Recognizing a polar site on the CUB domain of Seizure 6-like protein 2

Charged groups on a protein surface are well solvated, and a binder must compensate for the water it displaces. This site on the CUB domain of mouse Seizure 6-like protein 2 poses that problem, mixing aspartates and glutamates with arginines and a few nonpolar side chains. Its partner here is a 90-residue minibinder. All structures and binding effects are computed, and none is measured.

Target sequence: CGGTIHNATLGRIVSPEPGGAAGPNLTCRWVIEAAEGRRLHLHFERVSLDEDNDRLMVRSGGSPLSPVIYDSDMDDVPERGLISDAQSLYVELLSETPANPLLLSLRFEAF

Starting binder sequence: GYEVRVPGLRAADFRGAEIRIFIRKAPNGRLIATLILIYPDGTVVIRILKFENREALGETRAQMIARIEKRARRVLTTADREVQAAKRAQ

The two are predicted to dock like this:
């Protein structure tokens, strides 16, 4: 799981992926990069996380040092999603012992 | 709401900051922890942690405190890094 999506226009980040790893310790890191001058809208289509063992973080920028705009430990799932103030989003899913079932589906759109 | 002590959260791990944690019940039945770091230089950082109330499943207060320690630590660790980054940018 994870990776960089270049020249992002419209797509989805999902976990678990079809045929993906199902181990007890999951770390997924995505970078979504829109074209220069564009921004990203991230919609929370499906989110089922175990509050004890899972953490979803979203940062505005392409780096783990970029500003945090969503942290599942502190924030409710936003109805209208998230809008980057940069051309990239950094998405991190950590799961120590995924409860059954862990389900993440985030839809992104450049604009 | 009420204050709790979380022994595993130590000032030494947060640059000597005093750590205060208050628990209250939200209208929707979940619990809310207000996490406060008070640094020696007077800086105050406040973060909110929302979590499931498991009293109906038999969870004791001690078990609840143990359960939230991990989450509180990771929230406060992130907050501490943000505070230090903000100070360096000044």
């Amino acid at each position: 799981c994870g990776g960089t999506i270049h020249n992002a226009t419209l797509g989805r980040i999902v976990s678990p992926e079809p045929g993906g790893a199902a181990g007890p310790n999951l770390t997924c890191r995505w970078v979504i990069e829109a074209a220069e001058g564009r921004r990203l809208h991230l919609h929370f289509e499906r989110v089922s996380l175990d509050e004890d063992n899972d953490r979803l973080m979203v940062r505005s920028g392409g780096s783990p040092l970029s500003p945090v705009i969503y942290d599942s430990d502190m924030d409710d799932v936003p109805e209208r999603g998230l809008i980057s103030d940069a051309q990239s989003l950094y998405v991190e899913l950590l799961s120590e012992t995924p409860a059954n079932p862990l389900l993440l589906s985030l839809r992104f759109e450049a604009f | 709401g009420y204050e709790v002590r979380v022994p595993g959260l130590r000032a030494a791990d947060f640059r000597g900051a005093e750590i205060r944690i208050f628990i209250r019940k939200a209208p929707n039945g979940r619990l809310i922890a207000t996490l406060i770091l008070i640094y020696p230089d007077g800086t105050v950082v406040i973060r909110i942690l929302k979590f499931e109330n498991r009293e109906a499943l038999g969870e004791t207060r001690a078990q609840m405190i143990a359960r939230i320690e991990k989450r509180a630590r990771r929230v406060l660790t992130t907050a501490d890094r943000e505070v230090q980054a903000a100070k360096r940018a000044q």

The starting design faces the site mainly through its helix and third strand. It serves as the running best until an edited design outranks it.

The first design combines R47W, I48R and R74N, and the computed result is far weaker binding. Originally, binder Arg47 in the third strand rests on target Met74, while its neighbour Ile48 is peripheral. On the helix, binder Arg74 pairs with target Asp73, lies against target Arg55 and hydrogen-bonds to the target backbone at Glu51 and Asp54. The variant cannot be placed reliably, so its contacts are unknown.

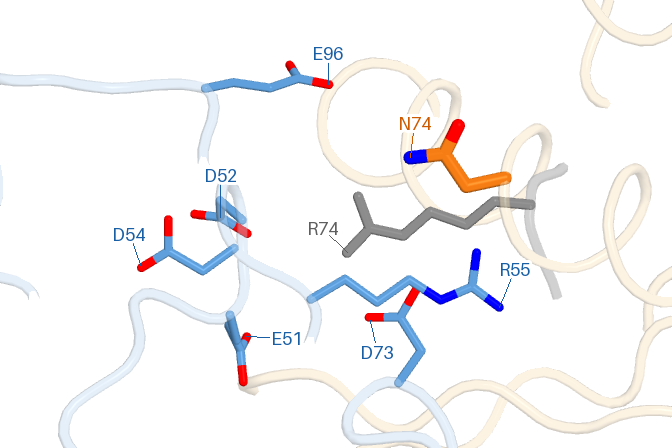
R74N near target Glu51, Asp54, Arg55 and Asp73, with the old side chain gray, the new one orange and target residues blue. These views use one predicted model apiece and draw its polar contacts as dashes; the text goes by what most predictions agree on, which may be fewer bonds.

Relative to the running best, L49F with R74M probably binds far worse. Binder Leu49, in the third strand, ordinarily lies against target Asp73. Methionine keeps much of arginine's reach but has no charge or side-chain hydrogen-bond donor. No dependable arrangement emerges, and the two effects cannot be separated.

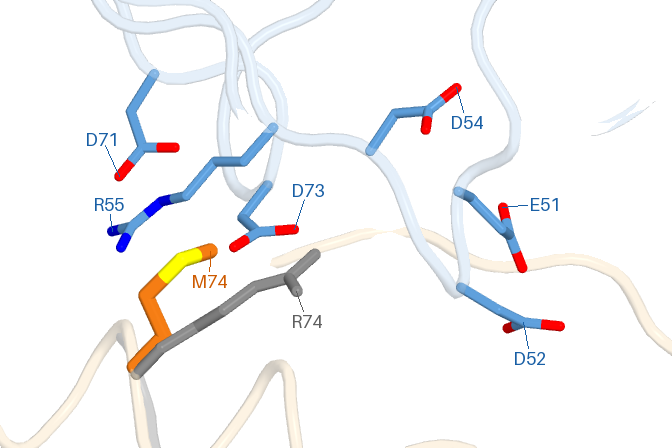
R74M, overlaid on the earlier pose, near target Glu51, Asp54, Arg55 and Asp73.

With I48L, R74I and E82Y, predicted binding suffers greatly. Binder Ile48 and the helix residue Glu82 only graze the target beforehand, making the lost arginine the likeliest cause, although the new geometry is uncertain.

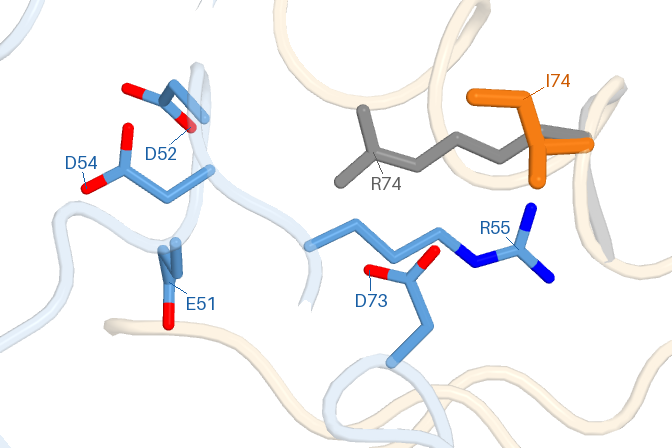
R74I, overlaid on the earlier pose, near target Glu51, Asp54, Arg55 and Asp73.

Computation for K50I with R74K gives far weaker binding. The first edit removes the third-strand charge that pairs with target Asp76. The second preserves charge, but lysine's ammonium cannot spread hydrogen bonds as a flat guanidinium does. No trustworthy complex is available to apportion the loss.

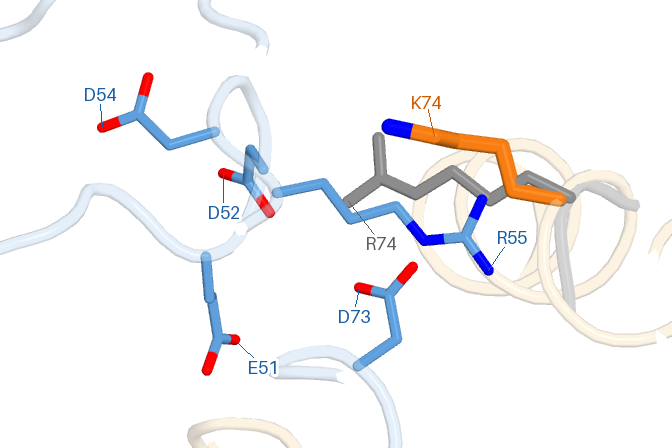
R74K, overlaid on the earlier pose, near target Glu51, Asp54, Arg55 and Asp73.

Against the running best, R74L alone probably binds far worse. Leucine can neither pair with target Asp73 nor donate side-chain hydrogen bonds, and the model finds no convincing placement. This design isolates binder Arg74, whose polar network appears to anchor the interface.

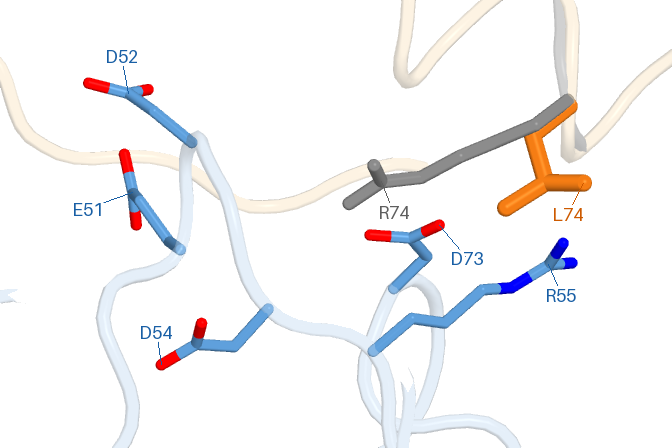
R74L, overlaid on the earlier pose, near target Glu51, Asp54, Arg55 and Asp73.

With K70N, modelled binding suffers. On the helix, binder Lys70 forms a salt bridge with target Glu96 and hydrogen-bonds to target Asn53 and the Asp52 backbone. The shorter, neutral asparagine only hydrogen-bonds to Glu96. Binder Arg74 also loses its bonds to the target backbone, suggesting that these helix positions cooperate.

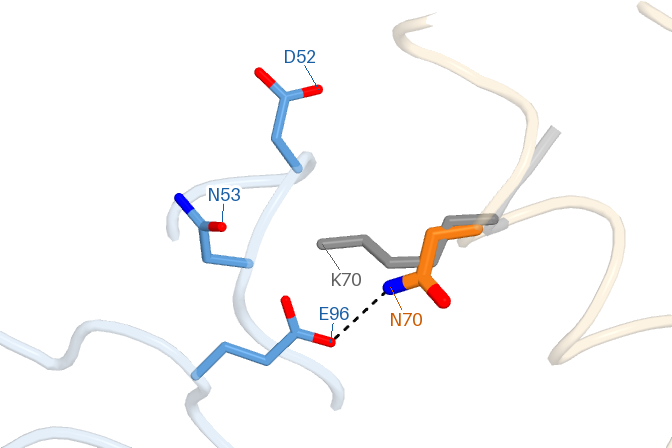
K70N beside target Asp52, Asn53 and Glu96.

For I48Q, the computed result is tighter binding. Glutamine, like isoleucine, merely brushes target Asp73 and Met74, and binder Arg74 loses its bond to the target Glu51 backbone. The contacts do not explain the gain. The edit is carried forward.

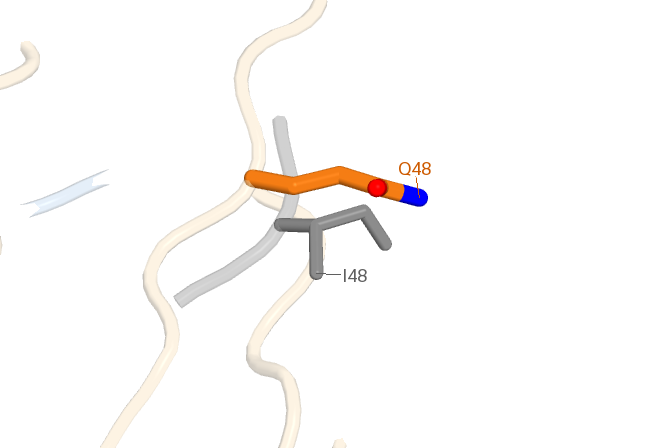
I48Q, with no target residue close enough to be drawn.

Relative to the new running best, F51M with R71K probably binds far better. Binder position 51, in the third strand, stays marginal to target Glu51. On the helix, Lys71 retains the salt bridge to target Asp73 and the bond to the Glu51 backbone, but gives up packing and ion pairing with Glu51. Binder Arg74 gains bonds to the target backbone at Glu51 and Asp52, which may outweigh packing lost by binder Leu49 and Lys70. Both edits are kept, though neither earns separate credit.

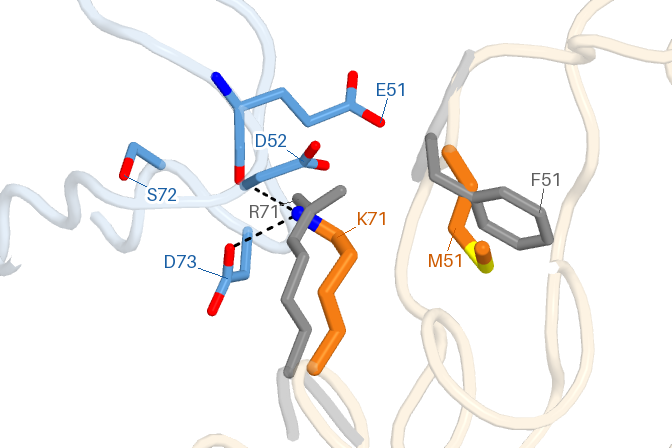
R71K and F51M near target Glu51, Asp52, Ser72 and Asp73.

With E82Y, predicted binding is essentially unaffected. Binder Glu82 scarcely reaches target Arg59 and Val68, and tyrosine finds no lasting contact, so little seems lost or gained. The running best stands.

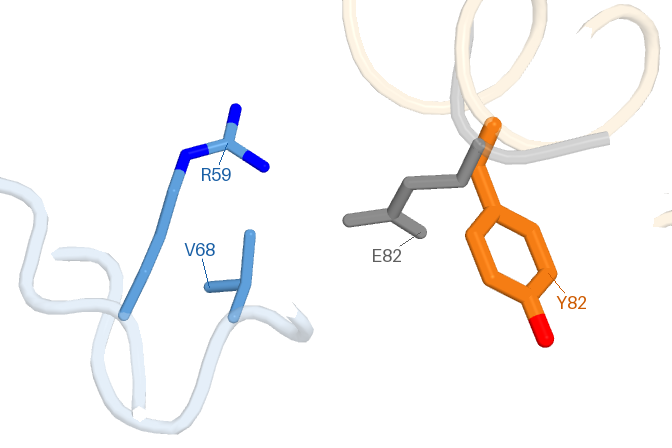
E82Y near target Arg59 and Val68.

Computation for R30Y gives weaker binding. Binder Arg30 reaches from the second strand to pair with target Glu51, whereas tyrosine makes no persistent contact. The missing salt bridge plausibly explains the loss.

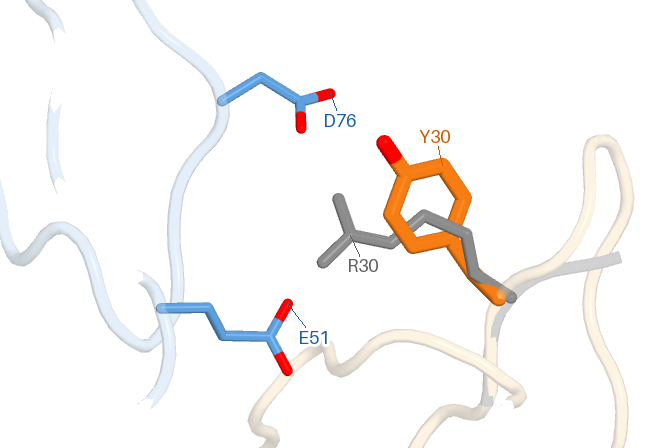
R30Y near target Glu51 and Asp76.

Compared with the running best, the design with R30H, Q48Y and K70Y probably binds far worse. Binder His30 loses the pairing with target Glu51, and Tyr48 stays peripheral. Binder Tyr70 only hydrogen-bonds to target Glu96, abandoning Asp52 and Asn53. The salt bridge from binder Lys50 to target Asp76 also disappears, so several electrostatic losses may add up.

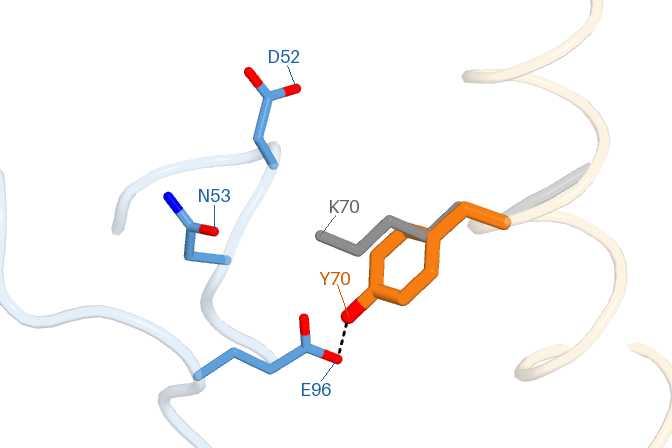
K70Y beside target Asp52, Asn53 and Glu96.

With I23V, K71R and E82D, predicted binding improves. Binder position 23, in the first strand, has no stable target contact either way. Restored Arg71 again packs and pairs with target Glu51, so the earlier gain need not reflect a preference for lysine. Binder Asp82, though shorter than glutamate, forms a salt bridge with target Arg59. Elsewhere, binder Arg30 switches from target Glu51 to Asp76, and binder Thr78 settles against target Met57. All three edits enter the running best, their individual shares unknown.

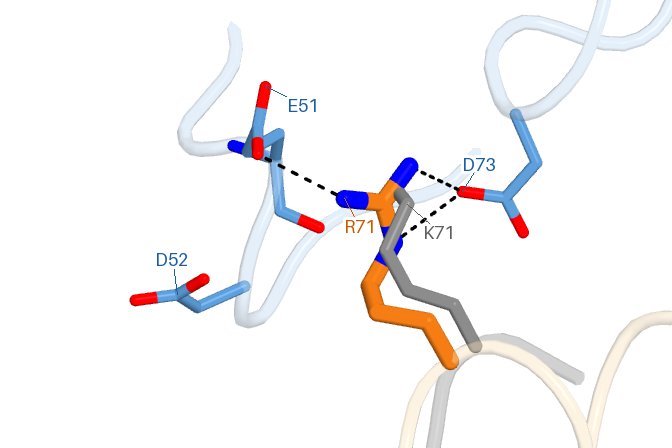
K71R beside target Glu51, Asp52 and Asp73.

The computed effect of R74V is far weaker binding. Binder Arg74 now links target Asp73 with the backbone of Glu51, Asp52 and Asp54. A short, branched hydrocarbon offers none of that chemistry, and the variant has no reliable bound geometry.

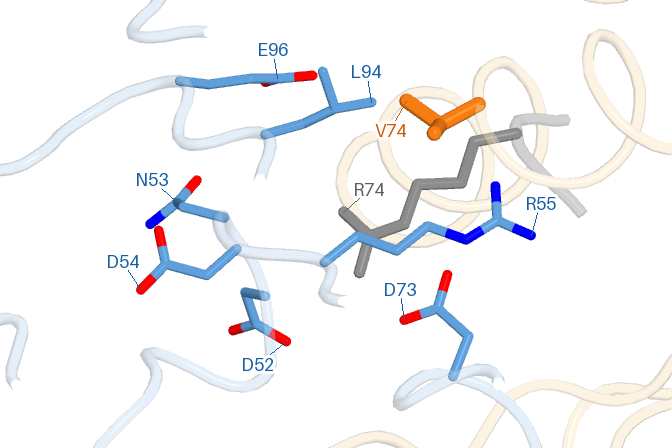
R74V near target Asp52, Asp54, Arg55 and Asp73.

Relative to the running best, L49F with R54V and A85M probably binds far worse. Binder Phe49 still meets target Asp73, and Met85 on the helix touches target Leu65 as alanine does. In a binder loop, Val54 forfeits arginine's salt bridge to target Asp52, while binder Arg47 leaves target Met74. Lost charge and added bulk could both contribute.

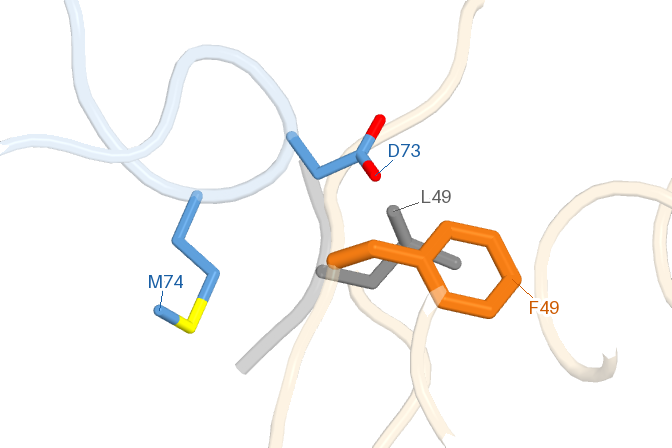
L49F beside target Asp73 and Met74.

With L49V and R74G, modelled binding suffers severely. Binder Val49 hardly reaches target Asp73. Binder Gly74 keeps the main-chain hydrogen bond to target Arg55 but loses every side-chain interaction, which again points to the arginine's importance.

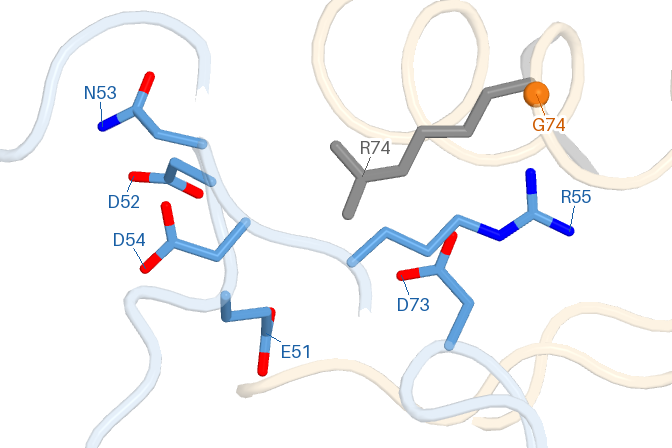
R74G near target Glu51, Asp52, Asp54, Arg55 and Asp73.

Computation for R47H, R67N and R71N gives far weaker binding. In the running best, binder Arg47 covers target Met74, while helix residues Arg67 and Arg71 pair with target Glu51, the latter also with Asp73. Asparagines presumably leave these acids poorly compensated, but the variant's placement is too uncertain to confirm it.

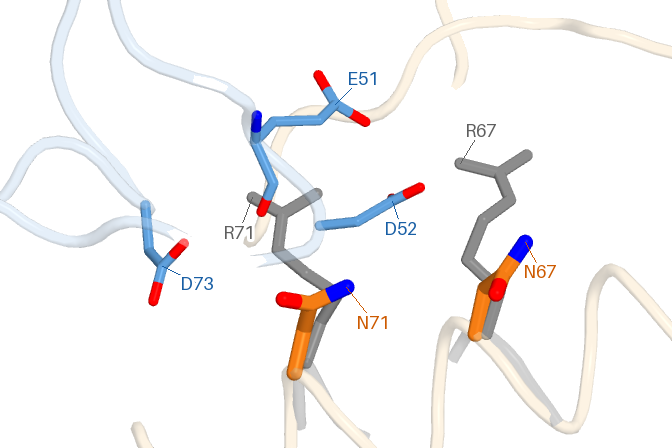
R71N and R67N, overlaid on the earlier pose, near target Glu51, Asp52 and Asp73.

Against the running best, R47W with Q48S and A85I probably binds far worse. Binder Trp47 still rests on target Met74, binder Ile85 still meets target Leu65, and binder Ser48 remains marginal. These similar contacts do not account for so large a loss.

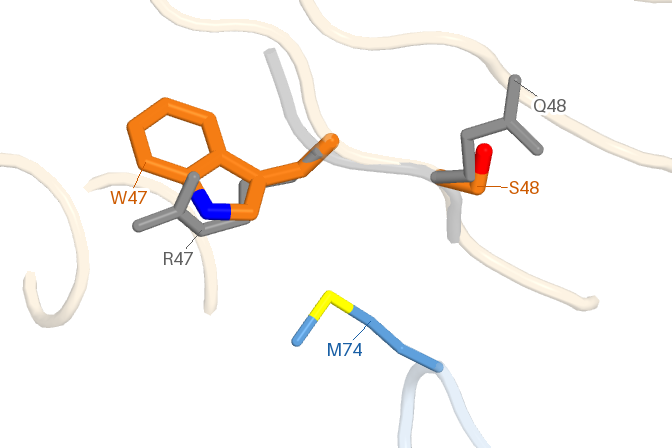
R47W and Q48S near target Met74.

With E52D, binding is predicted to stay about the same. Either acid in this binder loop hydrogen-bonds through its backbone to target Glu51 while holding a like charge nearby. Aspartate adds packing there, and binder Arg30 regains its pairing with Glu51, without evident benefit. The edit is not kept.

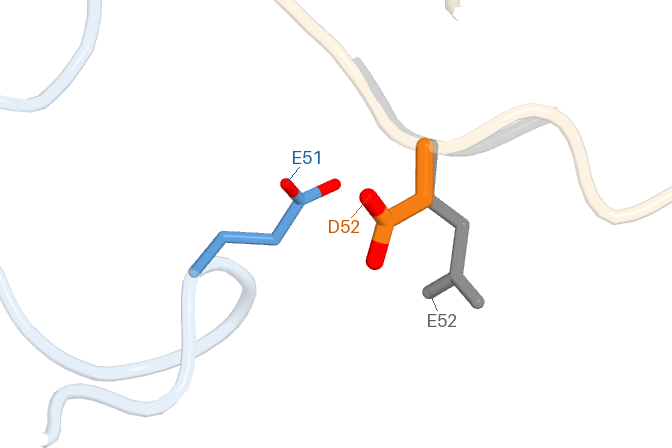
Binder edit E52D beside target Glu51.

The best design overall carries I23V, I48Q, F51M and E82D, with position 71 back to arginine. It is predicted to bind far better than the start, through a confidently modelled interface.

Final binder sequence: GYEVRVPGLRAADFRGAEIRIFVRKAPNGRLIATLILIYPDGTVVIRQLKMENREALGETRAQMIARIEKRARRVLTTADRDVQAAKRAQ

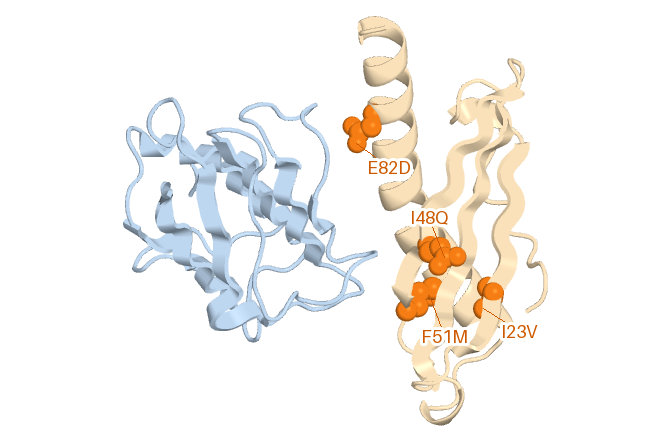
The final complex, with the target pale blue, the binder pale orange and side chains that differ from the start as orange spheres.

The predictions favor a binder that meets this target's acidic loops with long, positive side chains. Binder Arg74 has the strongest support, combining a salt bridge to target Asp73 with hydrogen bonds to the target backbone. Single edits also support binder Lys70, facing target Glu96, and binder Arg30, within reach of target Glu51 or Asp76. Binder Arg47, Lys50, Arg54 and Arg67 appear worth keeping, on evidence from combined edits only, and position 71 accommodates arginine or lysine.

Around this core, the favored binder sets Leu49 against target Asp73, Thr78 against target Met57, Asp82 opposite target Arg59 and a small Ala85 against target Leu65. Glutamine is preferred to isoleucine at binder position 48 for reasons the contacts leave open. The predictions argue against neutralizing the central cations, above all Arg74, and give no support to bulkier nonpolar residues at binder positions 47, 49 or 85.